# Mutating a Minibinder Against Dimethyladenosine Transferase

The target is dimethyladenosine transferase from Micrococcales.

Target sequence: MTSPTPAPAGPTCVARQIVVDAAPTEVFALLANPHRHHEVDGSGTVKQDVIGPRRLAEGDRFRVSMRMLGIPYAITSTVTRLEDDRAIEWRHPGGHRWRWEFEPTGDGRTRVTETFDHTDSPSWLMRLIKAPERNAEGIEKSLARLQRLFADR

Starting binder sequence: DEELEELLEEFEELEAAKEKFFERFEKARESGDFDEEAMDFYFIEFDRAFVEKKQRLLERLRKILQ

Backbone model:
Amino acid sequence: MTSPTPAPAGPTCVARQIVVDAAPTEVFALLANPHRHHEVDGSGTVKQDVIGPRRLAEGDRFRVSMRMLGIPYAITSTVTRLEDDRAIEWRHPGGHRWRWEFEPTGDGRTRVTETFDHTDSPSWLMRLIKAPERNAEGIEKSLARLQRLFADR
Amino acid sequence: DEELEELLEEFEELEAAKEKFFERFEKARESGDFDEEAMDFYFIEFDRAFVEKKQRLLERLRKILQ
Repeated sequence: MTSPTPAPAGPTCVARQIVVDAAPTEVFALLANPHRHHEVDGSGTVKQDVIGPRRLAEGDRFRVSMRMLGIPYAITSTVTRLEDDRAIEWRHPGGHRWRWEFEPTGDGRTRVTETFDHTDSPSWLMRLIKAPERNAEGIEKSLARLQRLFADR
Repeated sequence: DEELEELLEEFEELEAAKEKFFERFEKARESGDFDEEAMDFYFIEFDRAFVEKKQRLLERLRKILQ
């Protein structure tokens, strides 16, 4: 088991990467099904109640029930990029994007990169709530859970 | 003492940040440029951040007063 490490990212992005003991098609299939996102959620806010396709395509929307400090709410995201077995990206109503990238390592495993891209979010809010720092922690937890999920099978 | 004074300053900064957030939030709401899910997200994220910071400050205060 390895720990998530920094990945190259622009000034308005936070990214981490990890190697997962599974082929890209297997890891991609998990992330392409929003009904399974709760299995790897490092934020503690994602619930199992999802409305949307069980296999995402570019332009699809999916709605996730969330809970924060006991307050229920829901978020509808739009898939902005999908490349089979390579990448998935969706845009959050708050303007930021979540991006997952899958690169084969050459030995049957996958290098997974998760990026929080806040380029199109209000910068004053991102700074005030320390979203980049907080999401770096969430990304690290999500990647570690993803690695563990495929290691324990 | 110096630790207590720093802590009290952090409480004042937290309250000032809250005031600044609500000024900007209301301006954003009045503009009509953001949909309801975005506004809900902004409020919830601020509320979470504010509560978490406040709880950390209260915990530090509790330890100083022991």

All structures and binding effects here are computed, and only experiments could confirm them.

## 1. E37Q+F41L

The starting binder has no reliable placement on the target, so what does E37Q+F41L in its second helix do? The mutant is inferior by the score, and the parent sequence stays. It cannot be placed reliably either, so no contacts explain the result.

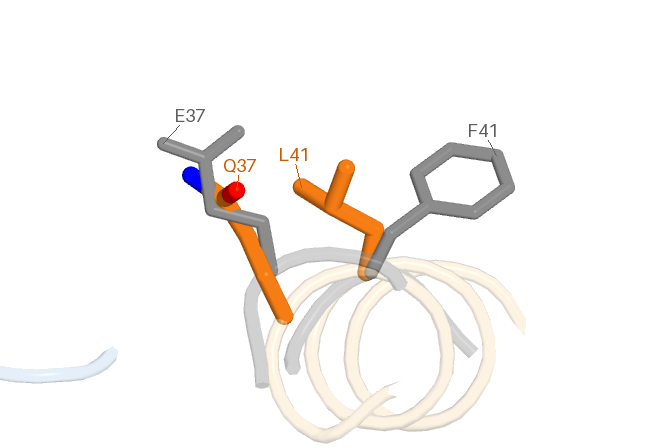
E37Q+F41L, with the old binder overlaid on the new pose: old side chains are gray, new ones orange, and target residues, otherwise blue, are too distant to appear. These views use one predicted model apiece and draw its polar contacts as dashes; the description keeps to bonds found in a majority of the models.

## 2. F25L

What about F25L, which shrinks a first-helix residue with no assignable contacts? This mutant is far more likely to bind, by the model, and becomes the parent sequence. The binder now has a defined position, yet L25 only grazes target W124 and L125. The benefit may be indirect, perhaps from removing an obstructing ring.

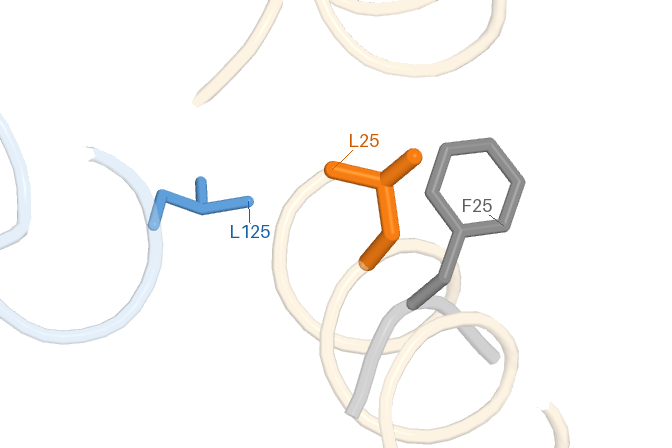
F25L beside target L125.

## 3. A38G+R48H

On the second helix, A38 rests on target P93, while R48 lies against target M68, L69 and the like-charged R134 and hydrogen-bonds to the I129 backbone. How does A38G+R48H fare? It is predicted to be very harmful. The binder shifts, with G38 brushing target Y73 and H48 lacking a steady partner. Lost packing at either position could be responsible.

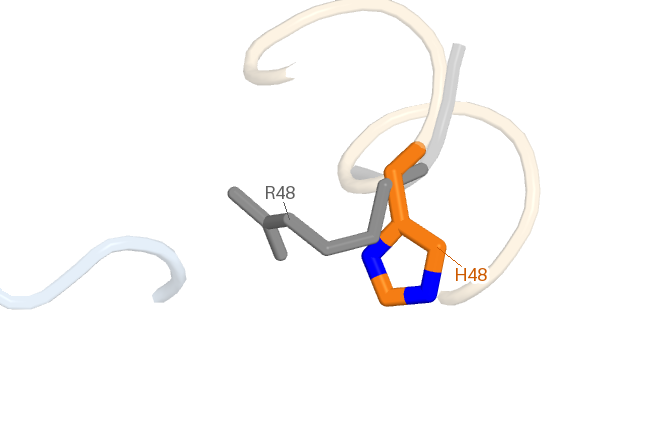
R48H, with the old binder overlaid on the new pose and no target residue in range.

## 4. A38I+R48D

What if the same residues, facing target P93 and the M68, L69 and R134 patch, undergo A38I+R48D? The mutant is expected to be a much weaker binder, and has no dependable placement. Aspartate might seem to complement target R134, but it packs poorly against hydrophobic groups, and isoleucine may crowd P93.

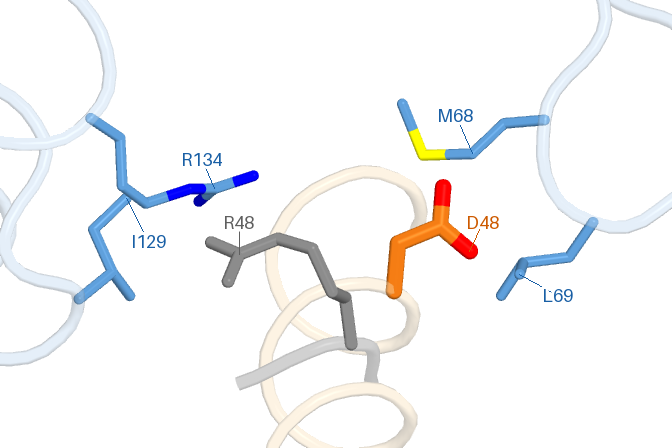
R48D with target M68, L69, I129 and R134.

## 5. A17D+K20E

Neither A17 nor K20 on the first helix touches the target steadily, so does A17D+K20E matter? It is predicted to be helpful and enters the parent sequence. Both new residues meet target L128, E20 forms a salt bridge with target R127, and binder F46 and A49 gain contact with target I129. The charge reversal plausibly helps, though neither change is tested alone.

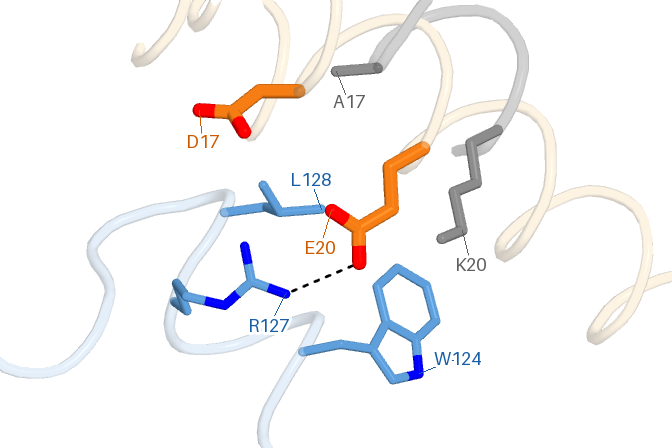
A17D+K20E with target W124, R127 and L128.

## 6. F21W+E37Y

First-helix F21 lies against target L125 and L128. Binder E37 forms a salt bridge with target R63, hydrogen-bonds to T76 and touches I75 and P93. What follows from F21W+E37Y? The mutant is far inferior by the score. It sits differently, with W21 on target S121, P122 and L125, and Y37 on I71. Losing the glutamate's polar network is a likely cause, and tryptophan's bulk may contribute.

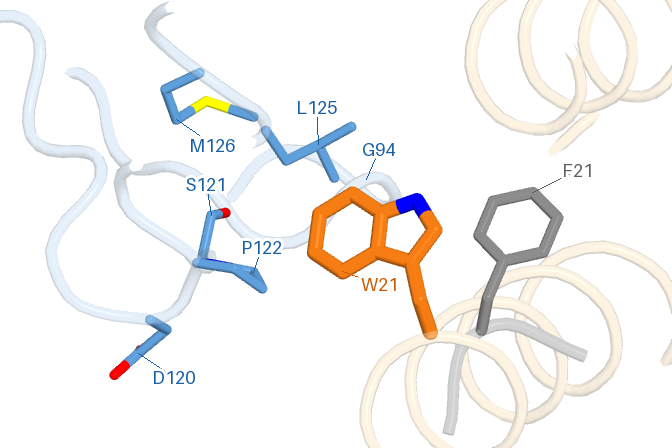
F21W near target S121, P122 and L125, with the old binder overlaid on the new pose.

## 7. E45D+F46H

In the second helix, E45 touches target M68 and I129, and F46 covers target L128 and I129. What is the effect of E45D+F46H? The mutant is much less likely to bind, by the model, and finds no reliable position. A shorter acid and a more polar ring probably cover these hydrophobic side chains poorly.

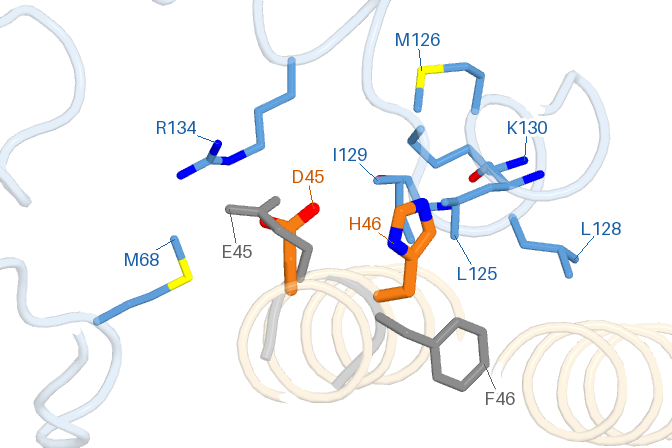
E45D+F46H overlaid on the earlier pose, near target M68, L128, I129 and R134.

## 8. R24K+A49V

First-helix R24 leans on target W124, and second-helix A49 on target I129. How does R24K+A49V compare? It is superior by the score, and both changes are kept. K24 retains W124, though near the like-charged target R127, while V49 reaches target I129, K130 and R134. Valine's added surface is a plausible source of the gain, but K24 may share in it.

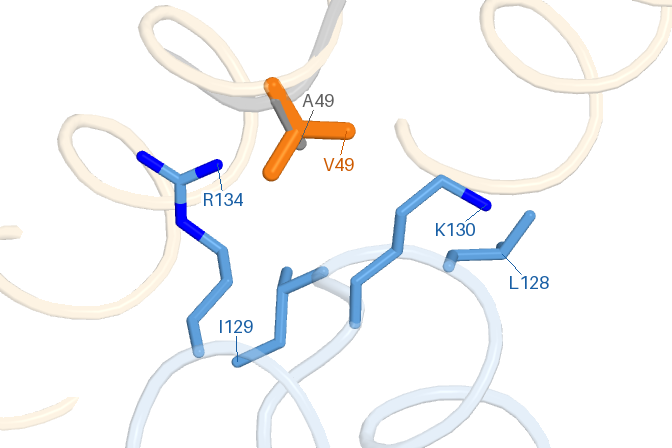
A49V with target L128, I129, K130 and R134.

## 9. R48Q+V49Q

Binder R48 contacts target M68, L69 and R134, and its neighbor V49 contacts target I129, K130 and R134. What does R48Q+V49Q bring? A weaker binder is expected. The glutamines keep these partners and add hydrogen bonds, Q48 to target R134 and Q49 to the target's I129 backbone. Those bonds may not repay the cost of pulling two amides away from water.

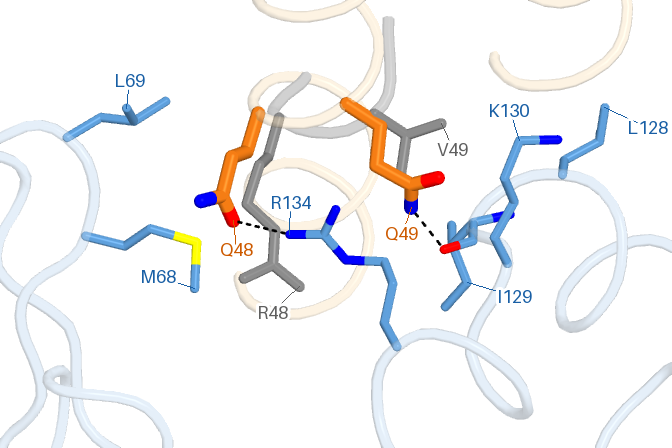
R48Q+V49Q with target M68, L69, I129, K130 and R134.

## 10. K24I+E37A

Binder K24 touches target W124, while E37 holds its salt bridge to target R63 and hydrogen bonds to T76. Where does K24I+E37A lead? The pair is predicted to be severely harmful, leaving the placement uncertain. Alanine cannot make the glutamate's polar bonds, which again suggests that E37 is an anchor, although K24I could also hurt.

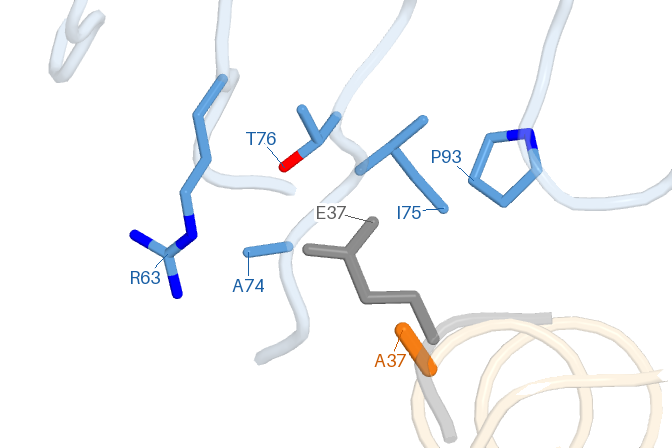
E37A overlaid on the earlier pose, near target R63, I75 and T76.

## 11. A38D

What happens when A38, the binder's contact with target P93, changes alone through A38D? By the score, the mutant is far inferior. D38 gains a salt bridge to target R91 and a hydrogen bond to the G94 backbone, but binder E20 loses target R127 and L128. Accommodating aspartate seems to disturb the first helix's fit, so a local gain may carry a distant cost.

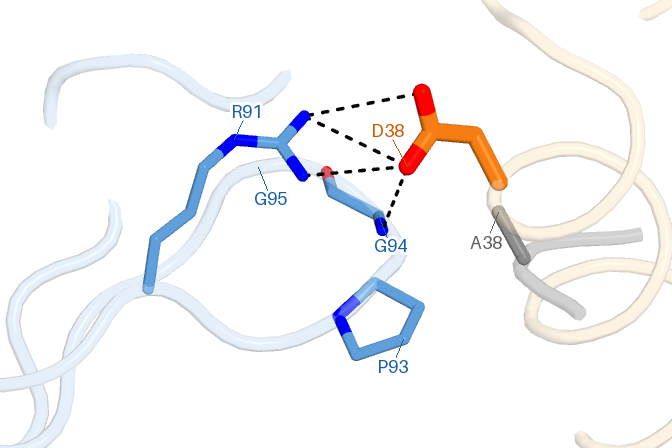
A38D with target R91, P93, G94 and G95.

## 12. E20D+F46H

Binder E20 pairs with target R127 and touches L128, while F46 lies over target L128 and I129. How does E20D+F46H turn out? Binding is much less likely, by the model. D20 has no lasting contact, H46 keeps only L128, and binder D17 leaves that leucine. Aspartate may be too short despite its matching charge, and histidine too polar.

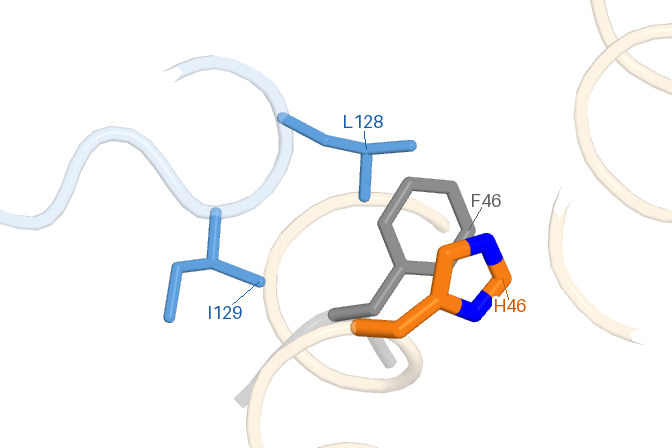
F46H with target L128 and I129.

## 13. E20Q+E52Q

First-helix E20 and second-helix E52 form salt bridges with target R127 and R134, respectively. What does neutralizing them with E20Q+E52Q do? The mutant is expected to be a far weaker binder. Neither glutamine holds on to the target, and new packing elsewhere, including binder F50 on target L128, apparently cannot compensate. Charge probably matters at one or both positions.

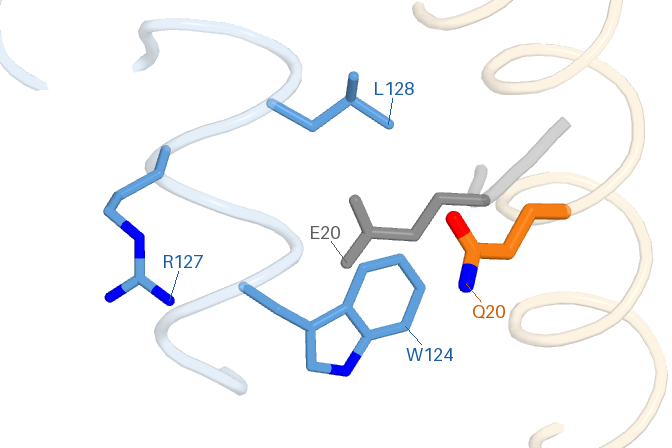
E20Q with target W124, R127 and L128.

## 14. F41H+R48V

On the second helix, F41 sits against target I75, H92 and H96, and R48 against target M68, L69 and R134. What comes of F41H+R48V? The mutant is more likely to bind, by the model, and becomes the parent sequence. H41 touches target Y73 and I75 and hydrogen-bonds to H92, while binder Y42 settles against target H92 and H96. V48 keeps the arginine's partners without placing a positive charge beside R134. The new bond, the relieved repulsion or both could explain the gain.

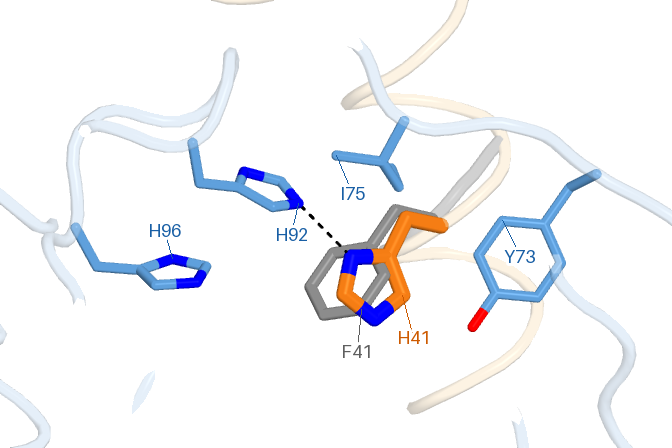
F41H with target Y73, I75, H92 and H96.

## 15. A38K+E52Q

With binder A38 still on target P93 and E52 now only skimming target R134, how does A38K+E52Q perform? It is predicted to be very harmful, and no trustworthy placement emerges. A long, charged lysine probably fits poorly beside P93, though removing the E52 charge may also count.

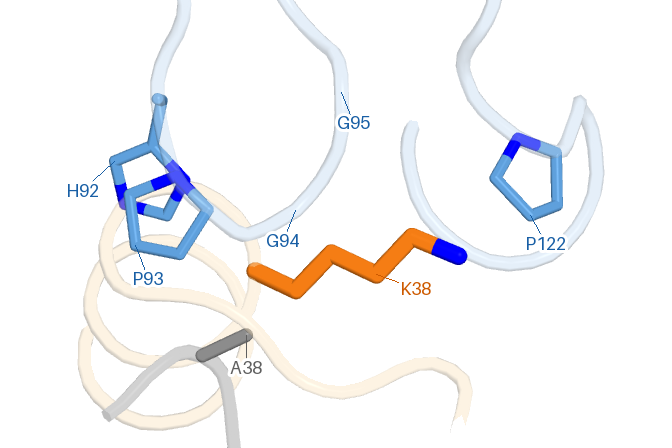
A38K overlaid on the earlier pose, near target H92, P93, G94 and P122.

## 16. A38T+I44W

Second-helix I44 nestles among target M68, I71 and Y73, and A38 meets target P93. Do the larger side chains of A38T+I44W help or hurt? The mutant is expected to be a much weaker binder. Its position is unresolved, so crowding at either site is only a guess.

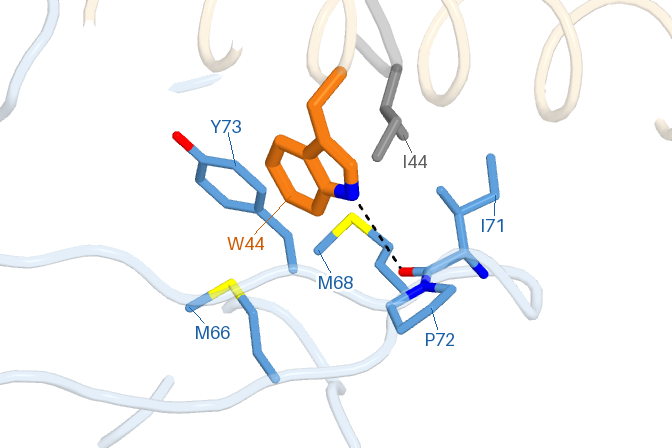
I44W with target M68, I71 and Y73.

## 17. F21W+A38S

Binder F21 now touches target W124 and L128, with A38 on target P93. What results from F21W+A38S? The mutant is markedly inferior by the score, a large drop. W21 keeps both partners and S38 hydrogen-bonds to the target backbone at P93 and G94. However, binder D17 and E20 lose target L128, and the R127 salt bridge breaks. Either change may nudge the first helix out of place.

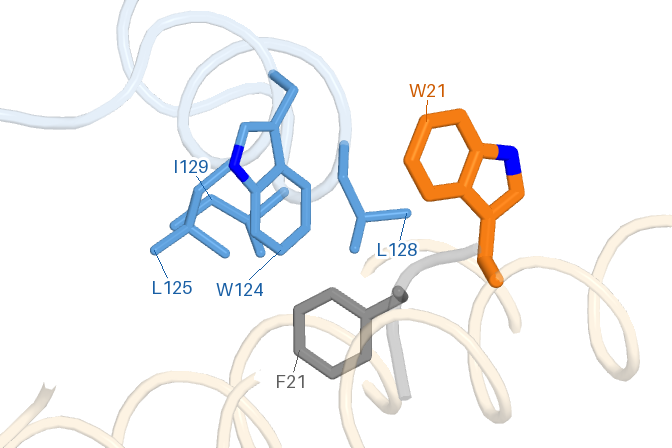
F21W with target W124, L125, L128 and I129.

## What the predictions favor

The best design is mutant 14, which carries A17D+K20E+R24K+F25L+F41H+R48V+A49V. It is far superior to the start by the score, and its interface is confidently predicted.

Final binder sequence: DEELEELLEEFEELEADKEEFFEKLEKARESGDFDEEAMDHYFIEFDVVFVEKKQRLLERLRKILQ

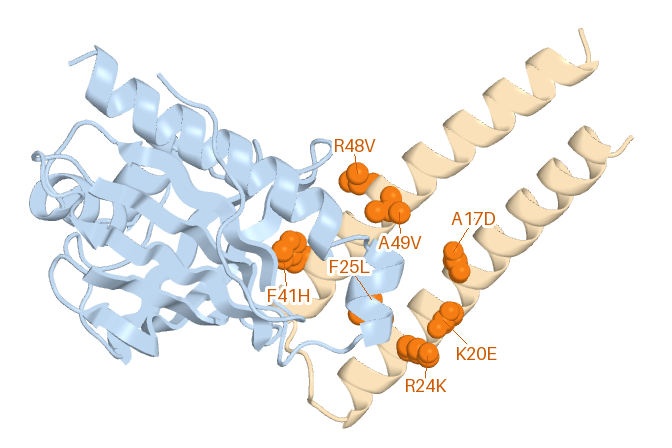
The final complex, with the target pale blue, the binder pale orange and side chains that differ from the start as orange spheres.

The predictions favor a binder whose second helix carries most of the interface. At one end, glutamate at 37 engages target R63 and T76, alanine at 38 rests on target P93, and H41 and Y42 hydrogen-bond to target H92 and H96. Farther along, hydrophobic I44, F46, V48 and V49 cover target M68, L69, I71, L128 and I129, while binder E45 pairs with target R134. Loop residue F34, never varied, adds packing against target G94, P122 and L125.

On the first helix, the favored set is D17, E20, F21 and K24 around target W124, R127 and L128, with glutamate at 20 apparently supplying both the charge and the reach for R127. Leucine is strongly preferred to phenylalanine at 25, despite little direct contact.

The predictions disfavor replacing binder A38, removing the acid at 20, 37 or 52, shortening it at 20 or 45, tryptophan at 21 or 44, and polar substitutions at 46, 48 and 49. Apart from A38D, these warnings come from paired changes, so individual blame is uncertain. A new hydrogen bond or salt bridge appears to be a poor trade when it displaces contacts elsewhere.